# Mutations in a minibinder modelled against a DUF596 domain-containing protein

A helical tryptophan, followed directly by a tyrosine, marked the binding site on the target, a DUF596 domain-containing protein from Pseudomonadota. The binder was a helical miniprotein of 79 residues. All structures were computed, and every statement about binding rests on a prediction of the interface, with nothing measured.

Target sequence: MIYISEKVKKEMLETSKNLWLSALFSAVSSYCVGINFEQHKEIFFQLIKEALDADLIKFIPPNGIWYEGYDIWDVSSDEIVAYLRDNFPKDATDELDEDVNLYFYITAPAVLWRQDDGSYYGS

Starting binder sequence: MRELVLAFLRSVGRRQQRFKMPRRDQERLRQAYQDVEAGRSSPLSALDVVEEILDRFGQEKLAQAARILRGRVEEEERQ

In silico complex, binder last:
Amino acid sequence: MIYISEKVKKEMLETSKNLWLSALFSAVSSYCVGINFEQHKEIFFQLIKEALDADLIKFIPPNGIWYEGYDIWDVSSDEIVAYLRDNFPKDATDELDEDVNLYFYITAPAVLWRQDDGSYYGS
Amino acid sequence: MRELVLAFLRSVGRRQQRFKMPRRDQERLRQAYQDVEAGRSSPLSALDVVEEILDRFGQEKLAQAARILRGRVEEEERQ
């Protein structure tokens, strides 16, 4: 397991704020040089768990319909992370995999980033 | 593949405000979604609409996802 300082974790989240969830995934590979893909995924999910627990992010519910707006998915951070893990393409071996692209832009629930006024803004 | 195309249109549609999408394009996306959902149009027709819109906004990551999805829909239809 690779040690990651709190400063580096904070930087990865800050550089990804208000962007697509895929930006956070890319930040992991940029800041954590030399990791393999399994480590890449685990660090990514760890960051999501910590960001959820710190109220830095929320998610909309999966499979929402066109006009529901930004409902907040009101379940535990463990349940959200489990969903994200379970739906991550299991056969993918690198971040350029086509299924990983479809995961981040089509099937994964949208991340909502906490704003200074306490509201959440969707990517 | 029909359901994945519908999910894609929902993904783009949820971001209409962030993209500052013109109202006419918002209506075109909505109509394309409803037409595929109702069985009036093929998923390829909806992809035509969404790709045209995404090209105008320079949304390369979504446009790439659309091209991947189109290839898979076309492959499925050949089988």
């Amino acid at each position: 397991m690779i040690y990651i300082s709190e400063k580096v974790k904070k930087e990865m989240l800050e550089t990804s704020k208000n962007l697509w969830l895929s930006a956070l995934f890319s930040a992991v590979s940029s800041y954590c040089v030399g990791i393999n893909f399994e480590q890449h995924k685990e660090i990514f999910f760890q960051l999501i768990k910590e960001a959820l627990d710190a109220d830095l992010i929320k998610f909309i519910p999966p499979n929402g319909i066109w006009y529901e707006g930004y409902d907040i998915w009101d379940v535990s951070s463990d349940e959200i992370v489990a969903y994200l893990r379970d739906n991550f393409p299991k056969d993918a071996t690198d971040e350029l995999d086509e299924d990983v692209n479809l995961y981040f832009y089509i099937t994964a629930p949208a991340v909502l980033w906490r704003q200074d006024d306490g509201s959440y803004y969707g990517s | 593949m029909r359901e994945l195309v519908l999910a894609f249109l929902r993904s783009v549609g949820r971001r209409q405000q962030r993209f500052k999408m013109p109202r006419r394009d918002q209506e075109r996306l909505r109509q394309a979604y409803q037409d595929v959902e109702a069985g009036r149009s093929s998923p390829l027709s909806a992809l035509d609409v969404v790709e045209e819109i995404l090209d105008r906004f320079g949304q390369e990551k979504l446009a790439q996802a659309a091209r991947i999805l189109r290839g898979r829909v076309e492959e499925e239809e050949r089988q």

That tryptophan, target Trp66, lay against Leu29, Arg30 and Tyr33 of binder helix 2. Binder helix 1 reached target Trp20, Tyr70, Tyr105, Ile106 and Ser123, while helix 4 ran along the target stretch from Glu98 to Tyr105. Each mutant was made from the best binder so far, the current lead, and compared with it.

## Phenylalanine 8 to isoleucine, leucine 29 to aspartate and isoleucine 68 to tyrosine

This mutant performed on a par with the starting design in silico and was not kept. Binder Ile8 preserved the contact with target Ile106, whereas the charged Asp29 largely withdrew from target Trp66. Binder Tyr68 still lay against target Glu98 and Leu102, and it exchanged contact with Asn101 for a hydrogen bond to Asp99. Binder Arg72 lost its salt bridge to target Glu98, while binder Arg10 gained a hydrogen bond to target Asn63, so gains and losses may have cancelled.

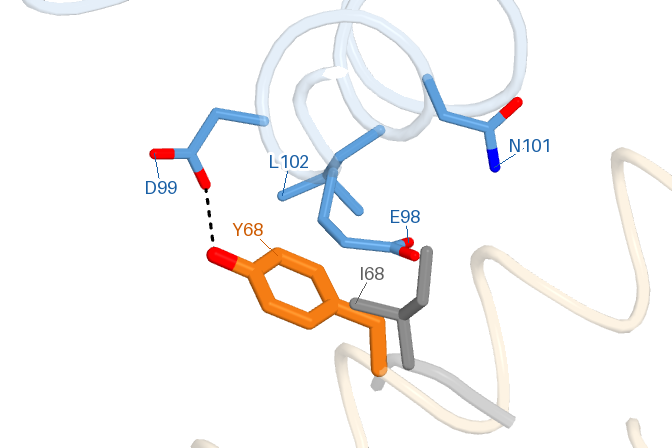
Isoleucine 68 to tyrosine near target Glu98, Asp99, Asn101 and Leu102, with the old side chain gray, the new one orange and target residues blue. In every panel, a dashed line is a polar contact in that particular model; the text follows the consensus of the predictions, so the two can differ.

## Arginine 30 to tyrosine

Predicted affinity was essentially unchanged, and the starting design remained the lead. Binder Arg30 had rested on target Trp66, and the tyrosine reached both Trp66 and Tyr67. An aromatic ring is a natural partner for these residues, but the wider contact brought no evident benefit.

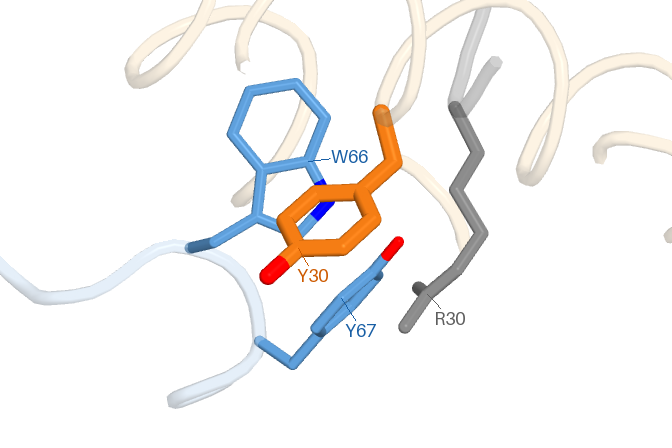
Arginine 30 to tyrosine beside target Trp66 and Tyr67.

## Arginine 15 to proline and leucine 69 to valine

By the model, the double mutant was about as likely to bind as the current lead, which stood. Binder Arg15 had touched target Trp20 and hydrogen-bonded to the Ser123 backbone. Proline, which cannot donate a hydrogen bond, met target Tyr70 instead. Binder Gln16 took up contact with target Trp20, perhaps compensating. Binder position 69 stayed marginal to the interface with either side chain.

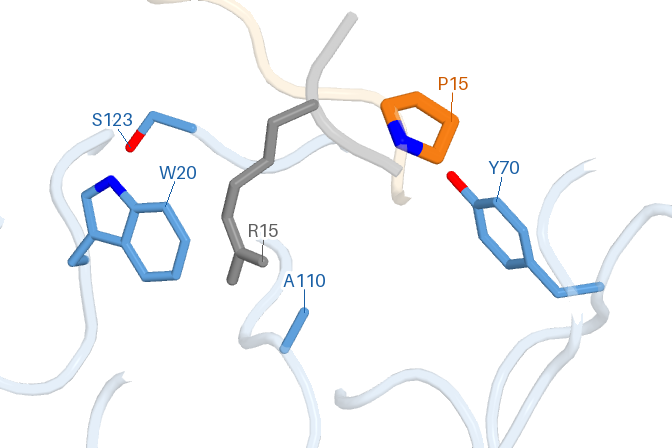
Arginine 15 to proline with target Trp20, Tyr70, Ala110 and Ser123.

## Alanine 65 to serine

Predicted affinity increased greatly, and this mutant became the current lead. Binder Ala65, in helix 4, had only grazed target Asn101, Leu102 and Tyr105. Serine formed a hydrogen bond to target Asn101 and settled against Ile106. Its hydroxyl probably supplied a polar partner for the asparagine while adding little bulk between the helices. Elsewhere, binder Arg10 gained contact with target Trp66 and binder Arg14 with target Tyr70, while binder Arg18 left target Ser123.

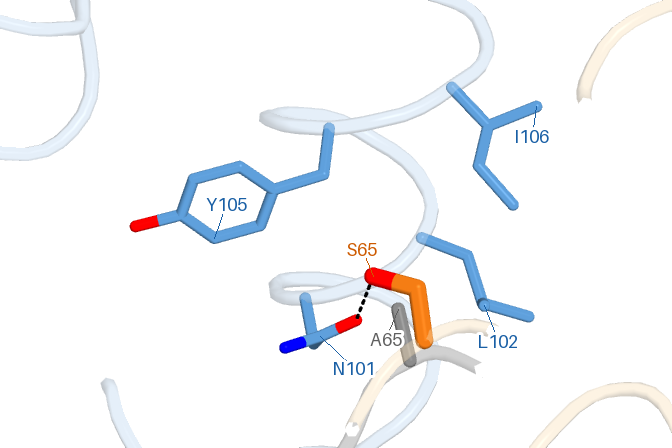
Alanine 65 to serine among target Asn101, Leu102, Tyr105 and Ile106.

## Arginine 14 to leucine and tyrosine 33 to leucine

The paired leucines left predicted affinity about where it was and were not carried forward. Binder position 14 kept its contact with target Tyr70 and traded Ile60 for Trp66. Binder Leu33 touched target Tyr67 as well as Trp66, suggesting that an aliphatic side chain could also cover these rings.

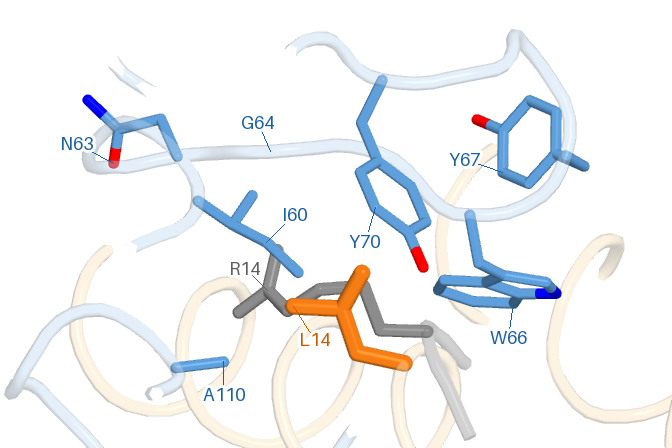
Arginine 14 to leucine near target Ile60, Trp66 and Tyr70.

## Arginine 14 to lysine, arginine 18 to serine and arginine 30 to glutamine

This mutant was far less likely to bind, by the model, and was discarded. Binder Lys14 left target Ile60 and Tyr70 for Gly64 and a hydrogen bond to the Pro61 backbone. Binder Arg18 had lain on target Tyr121 and hydrogen-bonded to the Gly122 backbone, and the short serine scarcely reached that strand. Binder Gln30 kept target Trp66 and added Tyr67. Losing the strand contacts may have been costly, but no mutation was isolated.

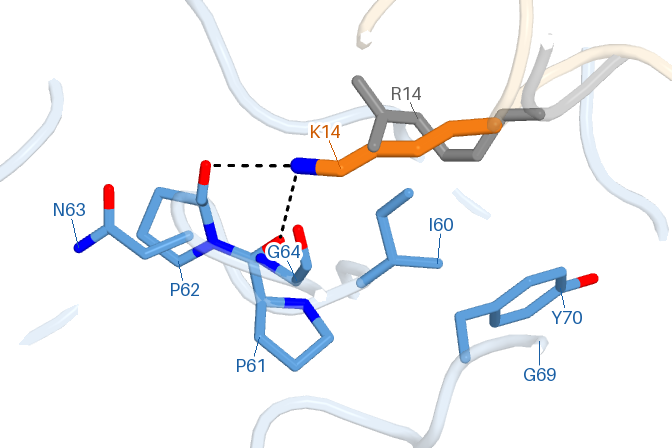
Arginine 14 to lysine near target Ile60, Pro61, Gly64 and Tyr70.

## Arginine 10 to phenylalanine

The mutant underperformed the current lead in silico, so the arginine stayed. Binder Arg10 had lain against target Ile65 and Trp66. Phenylalanine retained Trp66 but exchanged Ile65 for Asn63 and Gly64. A rigid, nonpolar ring may have suited this loop, with its asparagine and backbone polar groups, less well than a flexible hydrogen-bond donor.

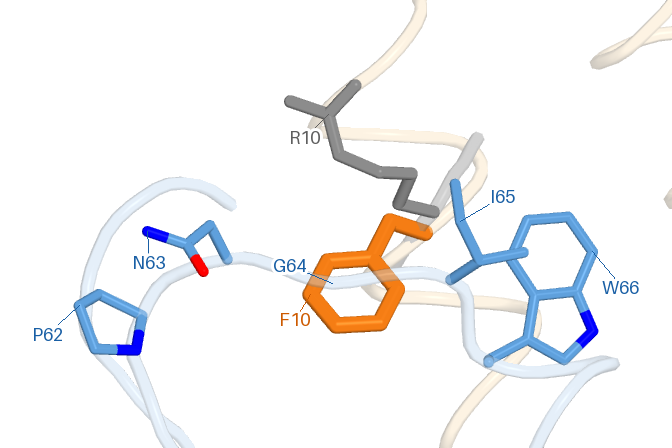
Arginine 10 to phenylalanine beside target Asn63, Gly64, Ile65 and Trp66.

## Leucine 9 to phenylalanine, arginine 30 to valine and leucine 69 to valine

No appreciable change in predicted affinity followed, and the current lead was retained. Binder Phe9 made firm contact with target Trp66, which leucine had only brushed, and binder Val30 touched target Trp66 and Tyr67. The shorter binder Val69, however, drew back from target Leu102 and Ile106. Better packing in one place may have offset looser packing in the other.

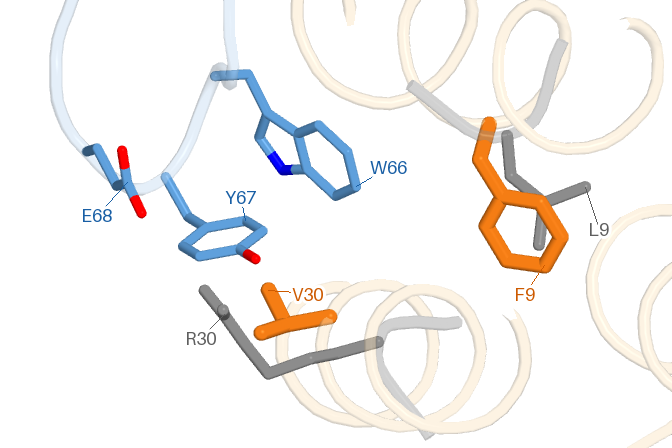
Arginine 30 to valine and leucine 9 to phenylalanine near target Trp66, Tyr67 and Glu68.

## Alanine 7 to lysine

In silico, this mutant matched the current lead without replacing it. Binder Ala7 had been at the fringe of target Ile106, and lysine likewise only skimmed Ile106 and Thr107. Binder Arg18 gained hydrogen bonds to target Tyr121 and the backbone of target Asn18, to no apparent advantage.

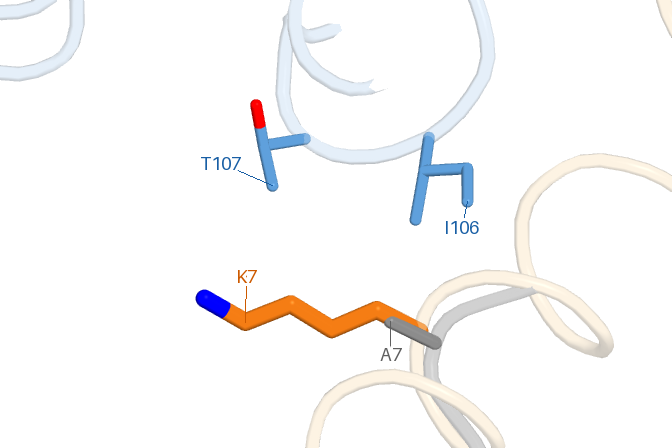
Alanine 7 to lysine near target Ile106 and Thr107.

## Phenylalanine 8 to leucine and arginine 10 to tyrosine

Predicted affinity decreased, and the pair was set aside. Binder Leu8 rested on target Ile106 as phenylalanine had. Binder Tyr10 kept target Ile65 and Trp66 and added Gly64, so lost contacts did not explain the decline. Given the earlier result with phenylalanine at position 10, replacing the arginine with a ring was the likelier cause.

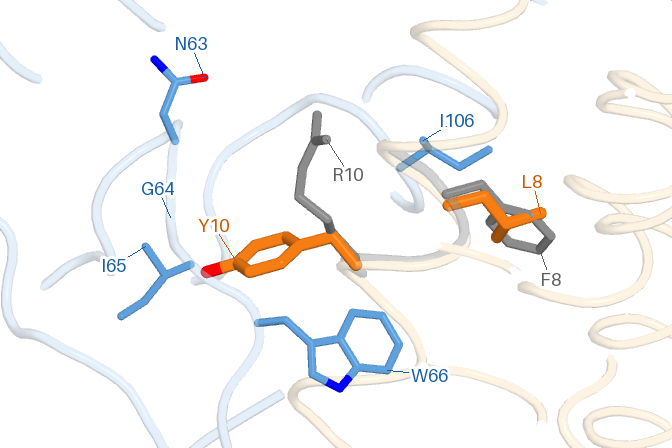
Arginine 10 to tyrosine and phenylalanine 8 to leucine with target Asn63, Ile65, Trp66 and Ile106.

## Leucine 9 to tryptophan

The model rated this mutant much less likely to bind, and it was dropped. Binder Trp9 made closer contact with target Trp66 than leucine had, and binder Gln16 also reached that residue. These contacts did not account for the loss. Since phenylalanine had been tolerated here in combination, the larger indole may have exceeded the available space or strained the binder's own helix packing.

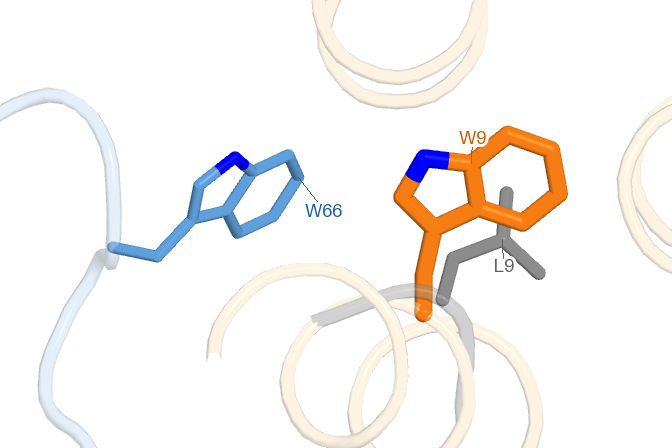
Leucine 9 to tryptophan beside target Trp66.

## Alanine 7 to isoleucine and arginine 14 to glutamine

This combination underperformed in silico and was not adopted. Binder Ile7 packed against target Ile106 and Thr107, which alanine had hardly reached. Binder Gln14 stayed on target Ile60 but exchanged Tyr70 for Tyr67. The contacts offered no clear explanation, and the cost could not be assigned to either mutation.

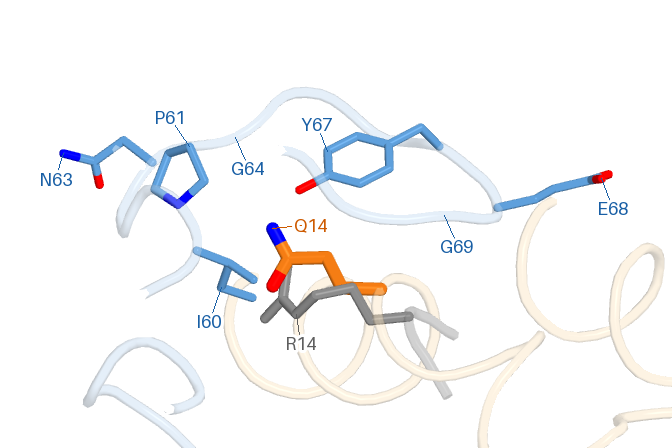
Arginine 14 to glutamine near target Ile60, Gly64 and Tyr67.

## Tyrosine 33 to histidine, isoleucine 68 to lysine and arginine 72 to asparagine

Predicted affinity decreased sharply, leaving the current lead in place. Binder His33 kept target Trp66, added Ile65 and hydrogen-bonded to Tyr67. Binder Lys68 formed a salt bridge with target Asp99 but gave up isoleucine's contacts with Asn101 and Leu102. Binder Asn72, short and uncharged, lost arginine's salt bridges to target Glu98 and Asp99 and found no stable partner. The helix 4 losses were plausible causes, although the mutations were not tested separately.

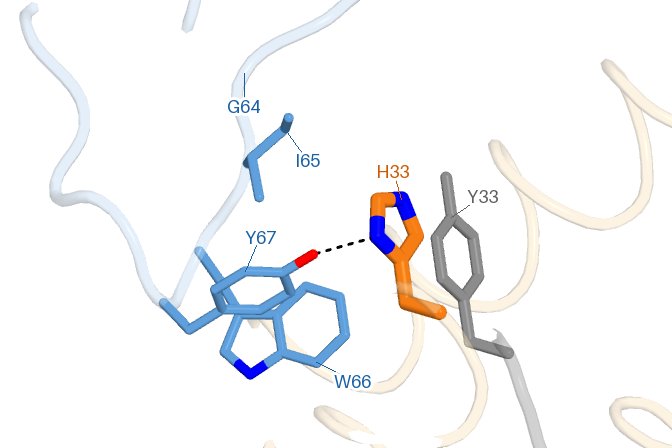
Tyrosine 33 to histidine with target Ile65, Trp66 and Tyr67.

## Proline 43 to leucine and glycine 71 to arginine

The double mutant outperformed the current lead in silico and succeeded it. Binder position 43, in helix 3, had no lasting contact with the target before or after. Binder Gly71 had none either, but arginine reached target Glu98 and formed a salt bridge. Extra positive charge facing this acidic patch was a likely source of the gain. Either mutation might also have stabilized its helix, so their contributions remained unresolved.

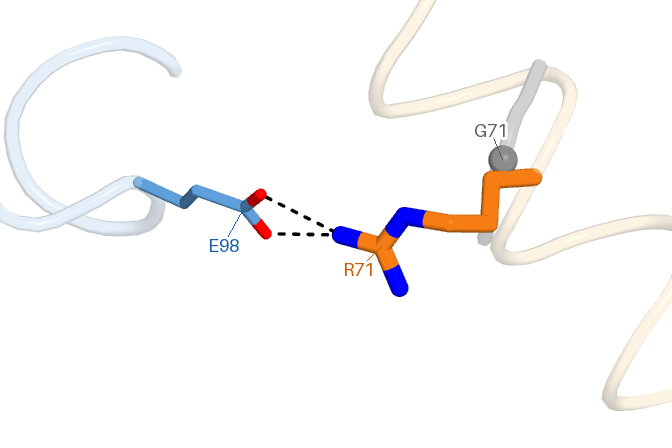
Glycine 71 to arginine beside target Glu98.

## Glutamine 34 to leucine and lysine 61 to asparagine

By the model, binding was neither more nor less likely, and neither mutation was kept. Binder Leu34 lost glutamine's hydrogen bond to target Tyr67 and most of its contact with that residue. Binder Asn61 stayed against target Tyr105, as lysine had, and added a hydrogen bond to it. Its backbone also hydrogen-bonded to target Asn101, without net benefit.

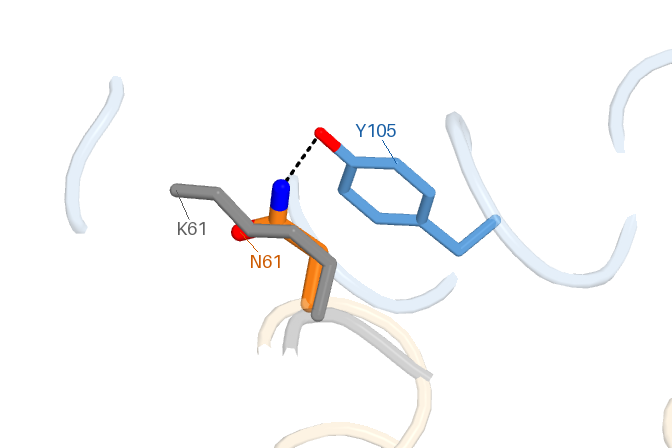
Lysine 61 to asparagine beside target Tyr105.

## Leucine 9 to tryptophan, serine 11 to tryptophan and isoleucine 68 to asparagine

This mutant underperformed severely in silico and was rejected. It could not be placed reliably on the target, so its contacts could not be interpreted. In the current lead, binder Ser11 hydrogen-bonded to the backbone of target Tyr105 and touched Ile106, a close fit that tryptophan would probably disrupt. Asparagine at binder position 68 removed a hydrophobic partner for target Leu102. Binder Trp9 had already been strongly unfavorable alone, so the effects of the other mutations remained uncertain.

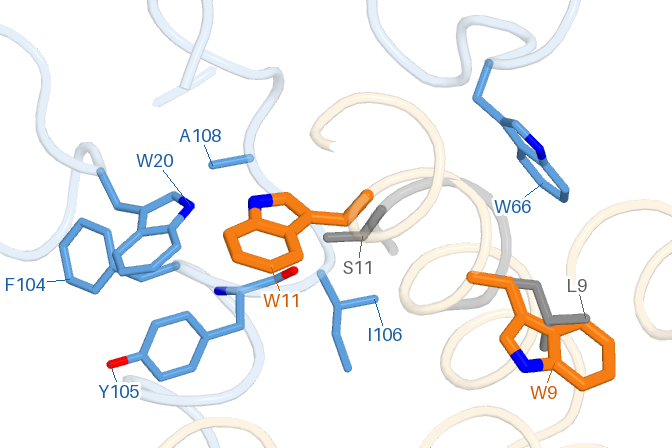
Serine 11 to tryptophan and leucine 9 to tryptophan with target Trp20, Trp66, Tyr105 and Ile106.

## Glutamine 34 to isoleucine

Predicted affinity held steady, and the glutamine was retained. Binder Ile34 still lay against target Tyr67 but could not hydrogen-bond to it, suggesting that this bond contributed little.

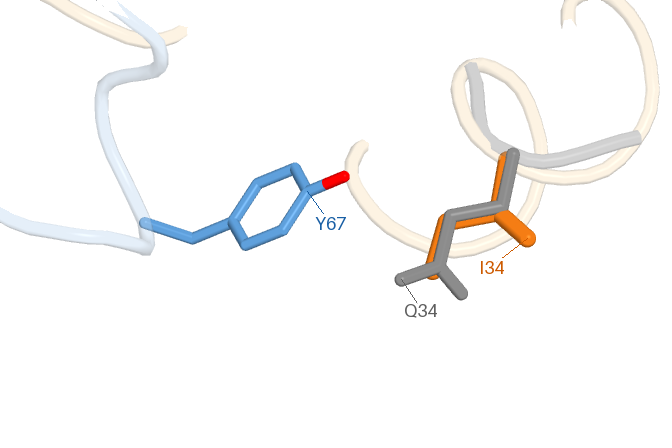
Glutamine 34 to isoleucine beside target Tyr67.

## Glutamine 34 to leucine

On its own, this mutation performed much like the current lead in silico and was not adopted. Binder Leu34 lost the hydrogen bond to target Tyr67 and made only glancing contact with it. Even the packing at this position therefore appeared dispensable.

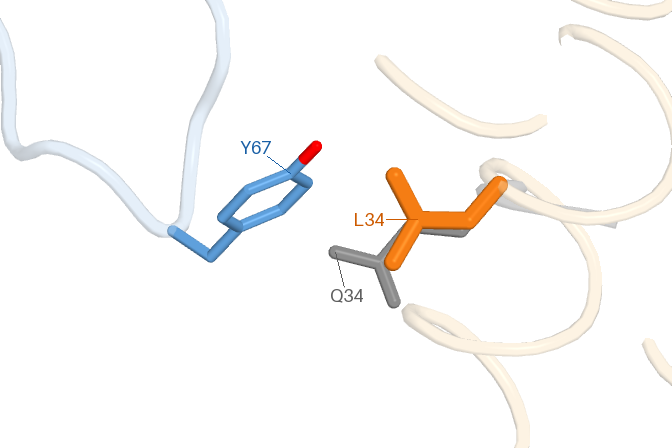
Glutamine 34 to leucine beside target Tyr67.

## Phenylalanine 8 to leucine, leucine 9 to phenylalanine and arginine 14 to glutamate

Predicted affinity increased, and the triple mutant became the current lead. Binder Leu8 maintained contact with target Ile106, and binder Phe9 packed against target Trp66 where leucine had scarcely reached. Binder Glu14 gave up arginine's firm contact with target Ile60, only brushing Ile60, Trp66 and Ala110. Binder Arg15 gained a hydrogen bond to target Ser123, while binder Arg10 left target Ile65. Improved aromatic packing may have helped, but Leu8 and Phe9 had each appeared earlier in mutants that gained nothing, so no single mutation could be credited.

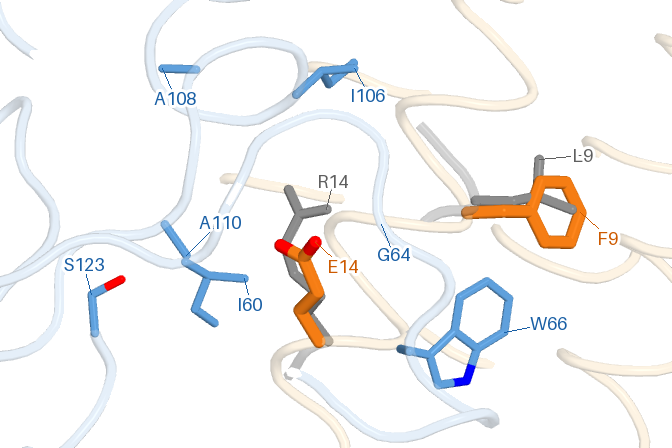
Arginine 14 to glutamate and leucine 9 to phenylalanine near target Ile60, Trp66, Ile106 and Ala110.

## The resulting design and the target's preferences

That mutant was the best overall, far outperforming the starting design in silico with a confidently predicted interface. It differed from the start by Leu8, Phe9, Glu14, Leu43, Ser65 and Arg71.

Final binder sequence: MRELVLALFRSVGERQQRFKMPRRDQERLRQAYQDVEAGRSSLLSALDVVEEILDRFGQEKLAQSARILRRRVEEEERQ

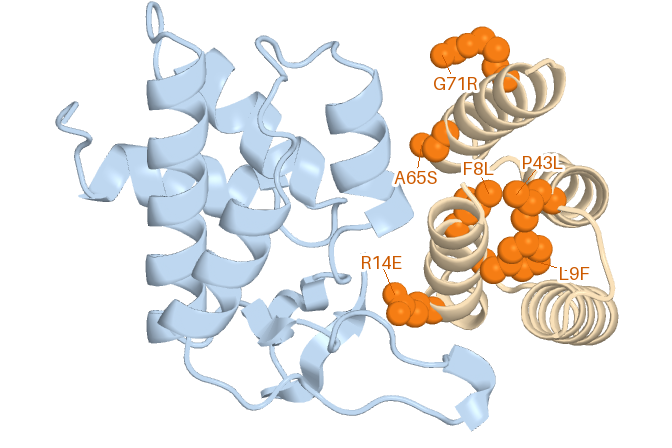
The final complex, with the target pale blue, the binder pale orange and side chains that differ from the start as orange spheres.

Along the target surface from Glu98 to Ile106, the predictions favored a small hydrogen-bonding side chain at binder position 65, where serine paired with target Asn101 and gave the clearest gain. The best design surrounded it with hydrophobic residues: binder Leu8, Leu62, Ile68 and Leu69 together covered target Trp20, Leu102, Tyr105 and Ile106. Binder Ser11 hydrogen-bonded to the target Tyr105 backbone, and arginines at binder positions 71 and 72 complemented the acidic patch of target Glu98 and Asp99.

Around target Trp66 and Tyr67, the predictions favored a cover of moderate bulk, supplied by binder Phe9, Leu29 and Tyr33, with a flexible arginine at position 10 facing target Asn63. Binder positions 30 and 34 tolerated varied side chains, and position 14 did not require a positive charge.

The predictions argued against tryptophan at binder position 9 and aromatic rings at position 10. Less certainly, because the mutations came in groups, they disfavored bulk at position 11, lysine or asparagine at position 68, and shortening the arginines at positions 18 and 72. Additional contacts alone often failed to raise predicted affinity, and side-chain size and polarity appeared to matter more.